Engineer: The target is a bacterial haloalkane dehalogenase: MNPRKVRSLTPMAAVFVHGNPETAAIWGPLVAVLGRDDVVLLSPPGFGAPLPDGFGATFTEYRDWLEAELEAIDGPIDLVGHDWGGGHVVNVVMHRPELVRSWATDVVGLFDPDYVWHDLAQVWQTPGAGEEAIDAMLGGDLTARTDLMVSLGIPADIGAAIAEHQNADMGRAILALYRSATQPAMAEAGRALESAAARPGLSLLATEDPYIGANDHRRRAADRAGARTEVLDGLGHWWMVEDPHRGAEALNRFWATLD

The starting nanobody, numbered sequentially like the target, is: QLQLVESGGGLVQAGGSMRLSCAASGTINRYVMGWHRQAPGKQRELVARIDFLLTDYDDSVKGRFTISRDNTKNTVYLQMNSLKVEDTAVYYCAAARKSYFFGDVKPEYWGQGTQVTVSS

A model of the two together, with the target as the first chain:
């Protein structure tokens, strides 16, 4: 018997969920400066993790997946989502807010009733065109896939790490996920947005993010969710690699306000 | 402030090919990059633009011109094949901040232009 049995007063976990077309590698620079030693990185099925047989990769199935992952983690959870990982976070906290101590995301605007999918998402949602775009993104060699990640603003070393795990499963998951989320699906899910206020929330508003709708719509969605807004002025969609220190400071300021 | 410098223009015979380059003074990954052209007596018009997987071409150049970018060199290219006399224009590199809709971008930064002259 190990005499140092874990004495969990309140073992905490900071749980991070990345998005499309990434893997957990996107979090590397942020985690390095975060100052927490309780970080758990989750990869949605098909996004740097296996895509199980029978998993349809729909918006609802990813919610159920994330709920199951959170149930398996002991202690209070500070949940952070980026991109589709943020979509999954908000979907979970609208449905089962008791699973987390707190939540944070950069994409609360996806649930605003006036949200319209950006053109890239509409390509993936379109039969034929979506499959061609997946082939263009994922059909090349490692160098080609890395260059596409760099074109999004992701540093080359992180882009290469992501590209190593981009595969046919990710392509299928992207198409299924976006097609399950064609409007009005997001607006319908967002009718429950006020339920997310049952737990402290943070909306990270990267002012140069072109994918999440107008900044005033993002603010009103955050207000409905009872979330504080932290403005990341001048940062884009991948704020965690663009300025990991400012991202970490925003998260740590938020967590410092909790109990 | 982003600065854009075009190169590669000049004189070419109809049916020929030419490649334009646009060197940026800074990171271009947050911009929709594009090429516009202005023929004598005409308004400046969009030729092509690119953002990630999204490209858009004017109908008059579709199938003949290809836009591409190299983010490690902060450079955008326009490959022009099967050139026609009506392609004669000053070609401008442009950068627009990304927008919610790809087609709604308005260029914020412009190059000084490079002359392309197609002779018969």
């Amino acid at each position: 018997m190990n005499p140092r049995k874990v004495r969990s007063l309140t073992p905490m976990a900071a749980v991070f969920v990345h998005g499309n077309p990434e893997t957990a590698a996107i979090w590397g620079p942020l985690v390095a400066v975060l100052g927490r030693d309780d970080v758990v990185l989750l990869s949605p099925p098909g996004f740097g993790a296996p895509l199980p047989d029978g998993f349809g990769a729909t918006f609802t199935e990813y919610r159920d997946w994330l709920e199951a992952e959170l149930e398996a983690i002991d202690g209070p959870i500070d949940l952070v989502g980026h991109d589709w990982g943020g979509g999954h976070v908000v979907n979970v906290v609208m449905h089962r807010p008791e699973l987390v101590r707190s939540w944070a995301t950069d994409v609360v605007g996806l649930f605003d009733p006036d949200y319209v999918w950006h053109d890239l998402a509409q390509v993936w949602q379109t039969p034929g065109a979506g499959e061609e775009a997946i082939d263009a993104m994922l059909g090349g060699d490692l160098t080609a896939r890395t260059d596409l990640m760099v074109s999004l603003g992701i540093p080359a070393d992180i882009g290469a790490a992501i590209a190593e795990h981009q595969n046919a499963d990710m392509g299928r998951a992207i198409l299924a996920l976006y097609r399950s989320a064609t409007q009005p699906a997001m607006a319908e899910a967002g009718r429950a947005l006020e339920s997310a206020a049952a737990r402290p929330g943070l909306s990270l508003l990267a002012t140069e993010d072109p994918y999440i709708g107008a900044n005033d719509h993002r603010r009103r969605a955050a207000d409905r969710a009872g979330a504080r807004t932290e403005v990341l002025d001048g940062l884009g969609h991948w704020w965690m690699v663009e300025d990991p220190h400012r991202g970490a400071e925003a998260l740590n300021r938020f967590w410092a306000t909790l109990d | 402030q982003l600065q854009l410098v075009e190169s590669g223009g000049g004189l070419v015979q109809a049916g020929g090919s030419m490649r334009l380059s646009c060197a940026a003074s800074g990171t271009i990954n947050r911009y929709v990059m594009g090429w516009h052209r202005q023929a004598p007596g005409k308004q400046r018009e969009l030729v092509a633009r690119i953002d990630f997987l999204l490209t858009d071409y004017d109908d008059s150049v579709k199938g003949r011109f290809t836009i591409s970018r190299d983010n490690t060199k902060n450079t955008v290219y326009l490959q022009m094949n099967s050139l026609k006399v009506e392609d004669t224009a000053v070609y401008y590199c442009a950068a627009a901040r990304k927008s919610y809709f790809f087609g709604d971008v308005k260029p914020e930064y412009w190059g000084q232009g490079t002359q392309v002259t197609v002779s018969s």

Analyst: All structures and binding outcomes here are computational predictions, and none has been measured.

Engineer: Would you expect the binder swaps L53I and S99T to help it engage the target?

Analyst: Yes, they should help, and this variant becomes the current lead. In CDR2, isoleucine keeps leucine's contacts with target M137 and L148 and also reaches L120 and A133. Position 99 in CDR3 only grazes target P210 either way. A better fit against the hydrophobic helical patch is plausible, though neither swap is isolated.

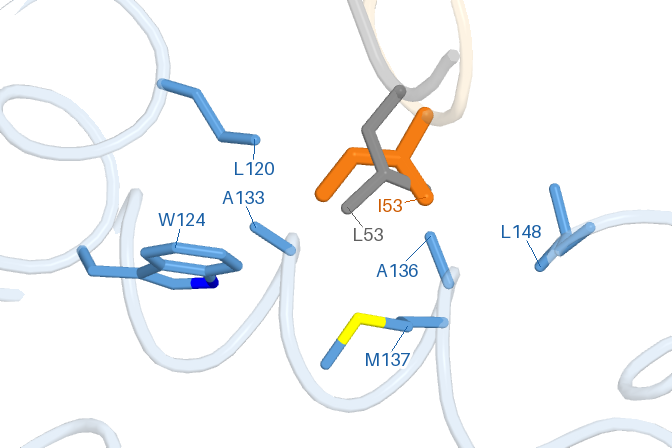
L53I is shown with the old side chain gray, the new one orange, and target residues including L120, A133, M137 and L148 blue. Each close-up shows one of several predicted models, with close polar atoms joined by dashes; some don't hold up in repeat predictions, and the text doesn't count them.

Engineer: Does binding rise after Y100F in CDR3?

Analyst: No, it is predicted to fall sharply. The tyrosine lies against target Y115, V116, W117 and G213 and hydrogen-bonds to the V116 backbone. With phenylalanine, the binder cannot be placed reliably. Only the hydroxyl differs, which suggests that a ring here needs a polar anchor.

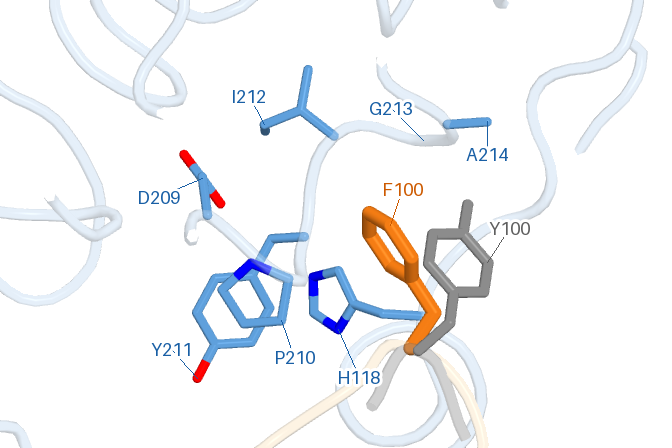
Y100F is shown near target H118, P210, Y211 and G213.

Engineer: After R30F, F52L and I53Y, how well does it bind?

Analyst: Probably far less well, with no dependable pose predicted. In the current lead, CDR1's R30 forms a salt bridge with target E242 and a hydrogen bond to the G234 backbone. Binder F52 nestles among target L120, M137, L148, M149 and L152, beside binder I53. The swaps remove a charge and reshape that hydrophobic pair together, so the blame cannot be assigned.

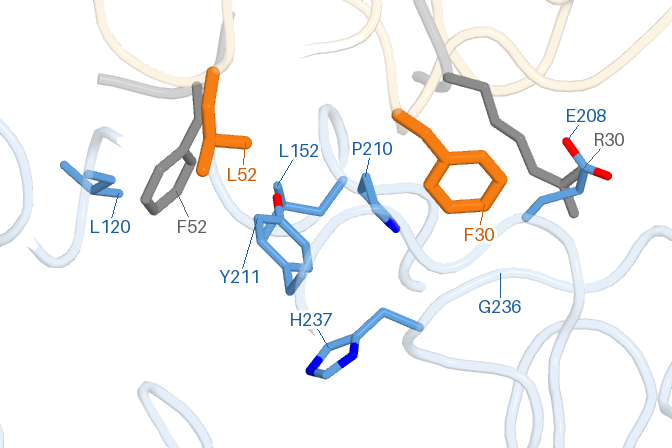
F52L and R30F are shown with target L120, L152, E208 and P210.

Engineer: Which way does L54I in CDR2 shift affinity?

Analyst: Downward; predicted affinity drops steeply. Both side chains rest on target L120, and binder R97 even gains a salt bridge with target E208. The contacts don't explain the loss.

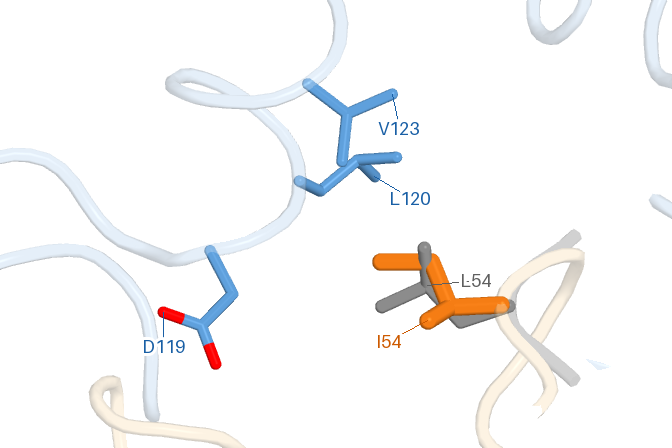
L54I is shown beside target D119, L120 and V123.

Engineer: What is your best estimate for R30S, I53V and Y100R: do they strengthen, weaken or preserve binding?

Analyst: They roughly preserve it, by this estimate, so the current lead stays. Serine gives up the bonds to target E242 and G234. Valine keeps target M137 and L148 but trades L120 and A133 for A136. The new arginine leans on target H118, and its backbone hydrogen-bonds to that of D119. Gains and losses may cancel.

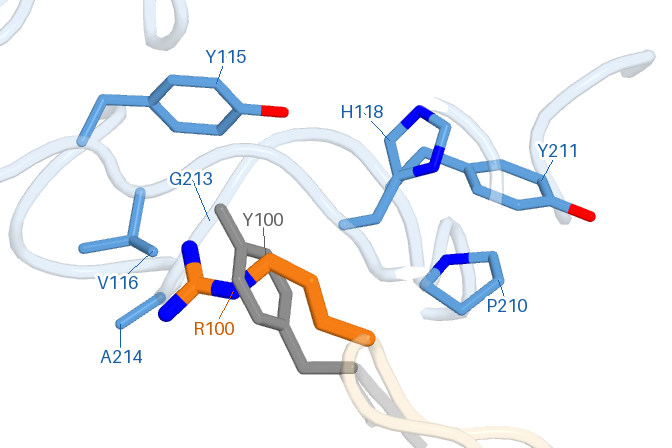
Y100R is shown with target Y115, V116, H118 and G213.

Engineer: Would you expect F101Y in CDR3 to help engagement?

Analyst: Yes, it should help, and it joins the current lead. The ring leaves target V116 and D119 for A214. Binder L54 now touches target D119, while binder F102 loses its backbone hydrogen bond to that residue. The more polar ring may favor a different seating of the loop.

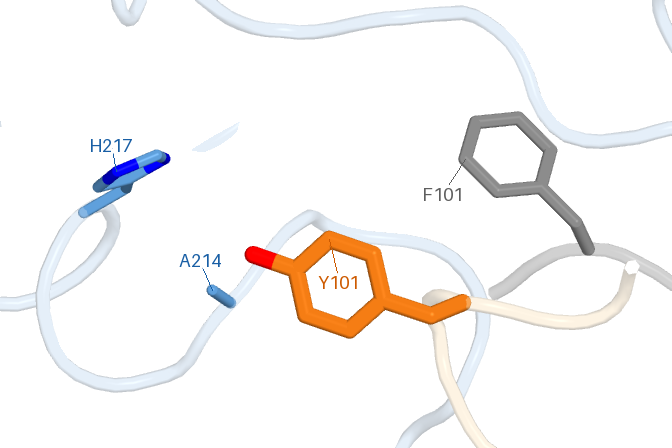
F101Y is shown near target A214 and H217, with the old binder laid onto the new pose.

Engineer: Does binding rise after R30Y?

Analyst: No, computed binding falls a long way. Tyrosine contacts target P210, G236, H237 and W238, with hydrogen bonds to E242 and the H237 and W238 backbones. But the salt bridge is gone, binder N29 leaves target G153, and binder I53 leaves target M137. Fitting the ring in may pull the binder out of place elsewhere.

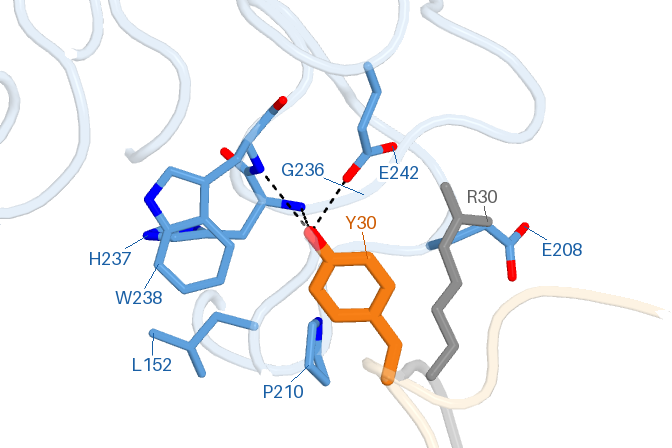
R30Y is shown among target P210, H237, W238 and E242.

Engineer: With R30Y, I53Y and Y100V together, how well does it bind?

Analyst: Much less well than the current lead, by prediction, and no trustworthy pose emerges. R30Y is already costly alone. Tyrosine at 53 may also crowd the patch around target M137, and valine cannot reproduce Y100's side-chain hydrogen bond to target V116. Their separate effects are unknown.

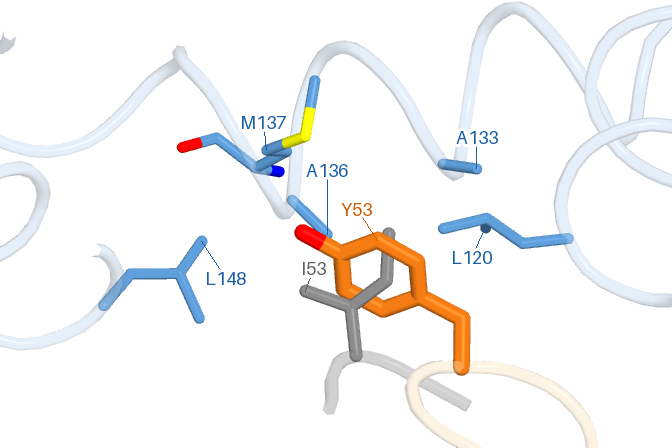
I53Y is shown with target L120, A133, A136, M137 and L148.

Engineer: In which direction do I53Y, L54F and K98L move affinity?

Analyst: Downward; a large drop is expected, and the binder's placement becomes uncertain. In the current lead, I53 and L54 share target L120, while K98 lies along target P210 and Y211 and hydrogen-bonds to the latter. Leucine's side chain cannot make that bond, and the new rings may be too bulky for the helical surface.

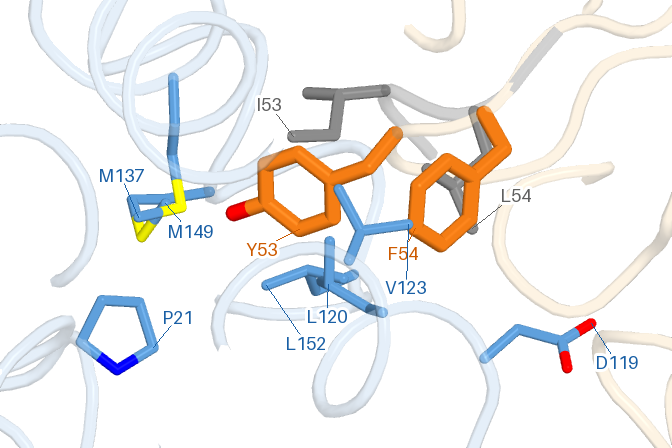
I53Y and L54F are shown near target L120, V123 and M137, with the variant laid onto the earlier design's pose.

Engineer: Do you estimate that D51A, R97K and F102W strengthen, weaken or preserve binding?

Analyst: They weaken it greatly, by this estimate. Binder position 51 has no lasting target contact before or after. Lysine forms a salt bridge with target E208, which arginine only brushes in the current lead. Tryptophan stays against target D119 and regains the backbone hydrogen bond, while binder Y101 loses target A214. These contacts leave so large a drop unexplained.

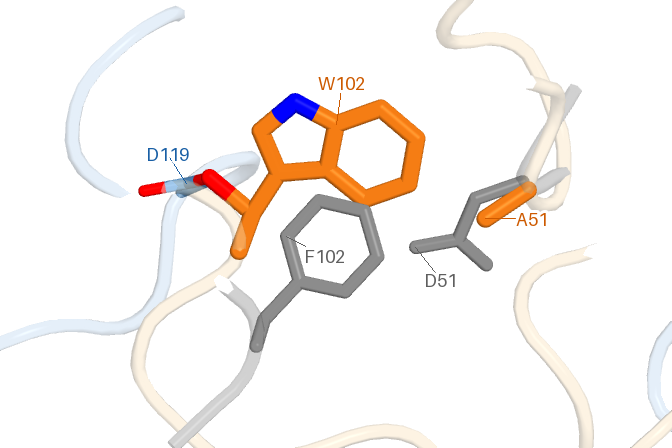
F102W and D51A are shown with target D119.

Engineer: Would you expect Y100S, Y101S and G103R to help engagement?

Analyst: Yes, they should help, and all three enter the current lead. Position 100 gives up target Y115, V116, G213 and A214 for contact with H118 and a backbone-to-backbone hydrogen bond with D119, as seen with Y100R. Binder S101 leaves target A214 and, like binder R103, only skims target D119. Farther away, framework N71 gains hydrogen bonds to target D147, and binder N29 reaches target L152. Shedding the rings may let the binder settle differently, but no single swap earns the credit.

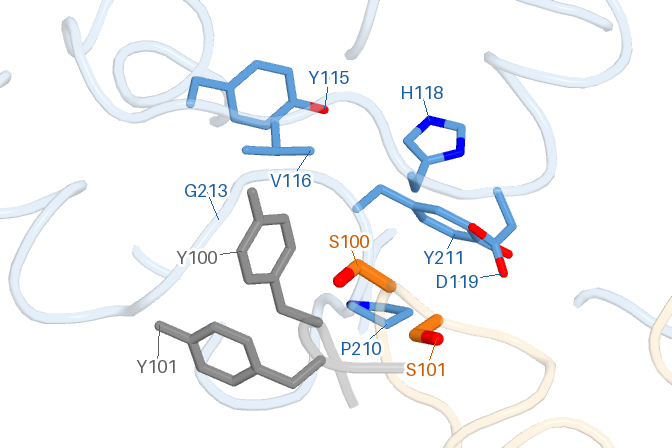
Y100S and Y101S are shown with target Y115, V116, H118 and D119.

Engineer: Does binding rise after N29F, F52H and S100D?

Analyst: No, it is predicted to fall heavily, leaving no convincing pose. Binder N29 sits against target L152 and G153, where a ring may not fit. Histidine brings polarity into F52's hydrophobic site, and aspartate puts a negative charge near target D119. Any of these could contribute.

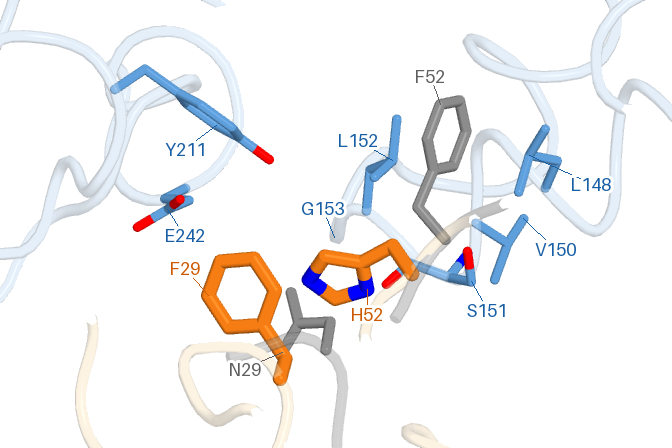
F52H and N29F are shown near target L148, S151, L152 and G153.

Engineer: After I53V, R97K and K98E, how well does it bind?

Analyst: Far less well, according to the prediction. Valine again loses target L120 and A133, although an earlier variant tolerates that. Lysine keeps the salt bridge with target E208, and glutamate still meets target P210. Binder R30 shifts from target E208 and G234 toward S151. Reversing a charge near the acidic target E208 may be unfavorable, but that swap isn't isolated.

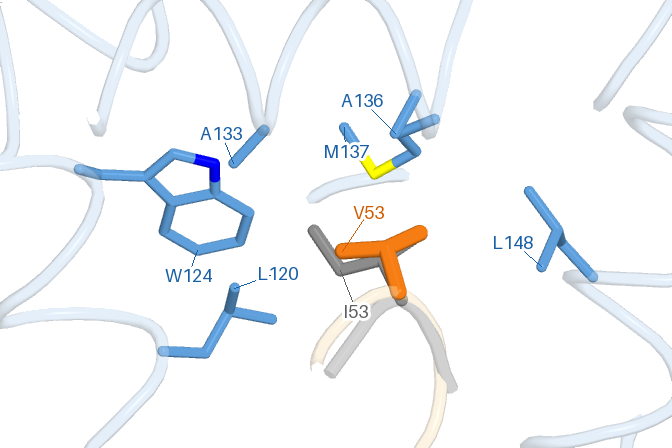
I53V is shown with target L120, A133, A136, M137 and L148.

Engineer: Which way does L54G shift affinity?

Analyst: Downward; modelled affinity drops sharply, and the binder finds no reliable position. Glycine removes the side chain that covers target L120 and makes the backbone more flexible. Together with L54I, this suggests that leucine's particular shape matters here.

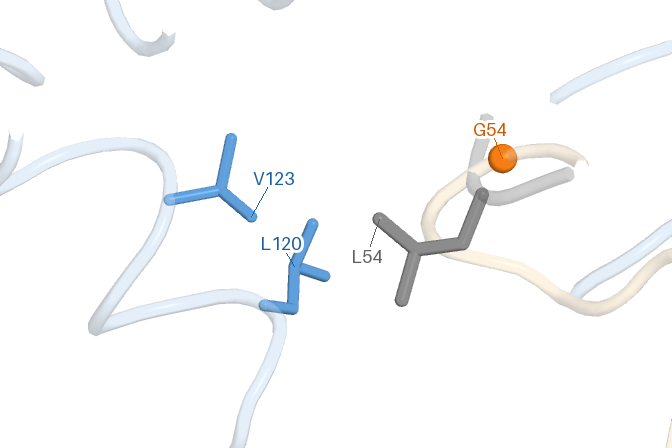
L54G is shown beside target L120 and V123, with the variant laid onto the earlier design's pose.

Engineer: By your estimate, does F52Y strengthen, weaken or preserve binding?

Analyst: It is expected to preserve it, and the current lead keeps phenylalanine. Tyrosine meets the same target residues, L120, M137, L148, M149 and L152, though binder N29 slips off target L152. The site appears to accept a hydroxyl when the ring is retained.

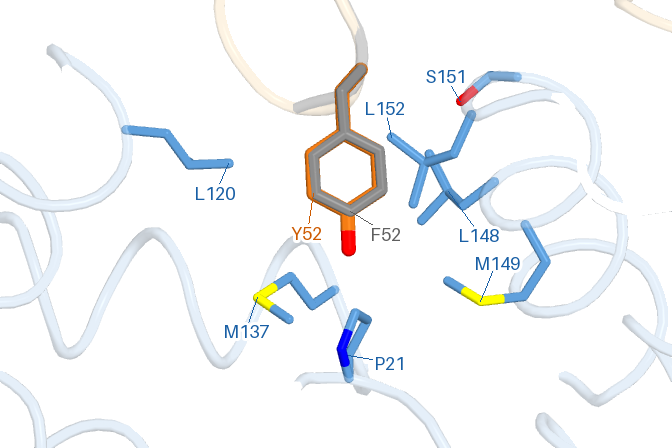
F52Y is shown among target L120, M137, L148, M149 and L152.

Engineer: Would you expect F102K to help engagement?

Analyst: No, it should hinder engagement. Phenylalanine presses against target D119 and hydrogen-bonds to it through the backbone, whereas lysine hardly reaches it despite the opposite charge. Binder F52 also loses target M149, and binder N71 loses a hydrogen bond to target D147. New contacts from binder N29 and L54 apparently don't compensate. The ring may help hold the loop in place.

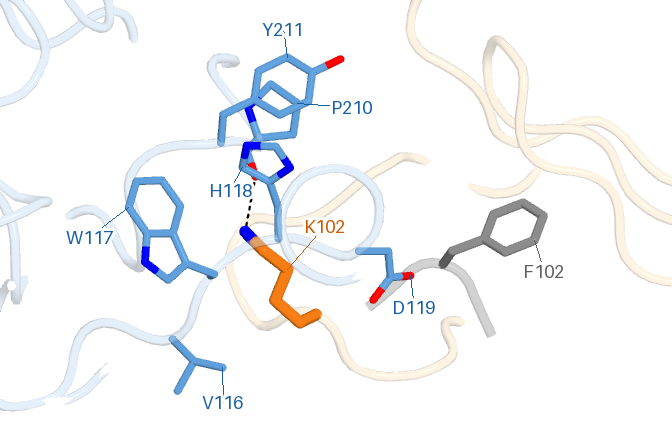
F102K is shown near target H118 and D119, with the old binder laid onto the new pose.

Engineer: Which design ranks best overall?

Analyst: The one carrying L53I, S99T, Y100S, F101S and G103R relative to the start. It is predicted to bind far better than the start, with a confidently modelled interface: QLQLVESGGGLVQAGGSMRLSCAASGTINRYVMGWHRQAPGKQRELVARIDFILTDYDDSVKGRFTISRDNTKNTVYLQMNSLKVEDTAVYYCAAARKTSSFRDVKPEYWGQGTQVTVSS

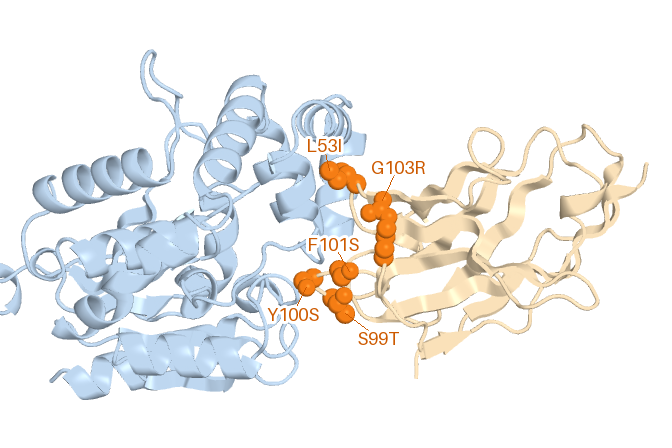
The final complex is shown with the target pale blue, the binder pale orange, and side chains that differ from the start as orange spheres.

Engineer: What does this target want from a binder?

Analyst: The predictions favor a hydrophobic CDR2 against the target's helical patch around L120, M137 and L148. That means phenylalanine or tyrosine at binder position 52, isoleucine at 53 and leucine at 54.

Around that core, the favored design pairs binder R30 and R97 with target E242 and E208, rests binder K98 on target P210, and uses binder N29 and N71 to meet target G153 and D147. At target D119, it uses backbone hydrogen bonds from binder positions 100 and 102, with phenylalanine preferred at 102. Serines at 100 and 101 with arginine at 103 are supported only as a set.

The predictions disfavor tyrosine at 30, isoleucine or glycine at 54, phenylalanine at 100 and lysine at 102. Tyrosine at 53 and acidic side chains at 98 or 100 also look risky, though that evidence comes only from combined swaps.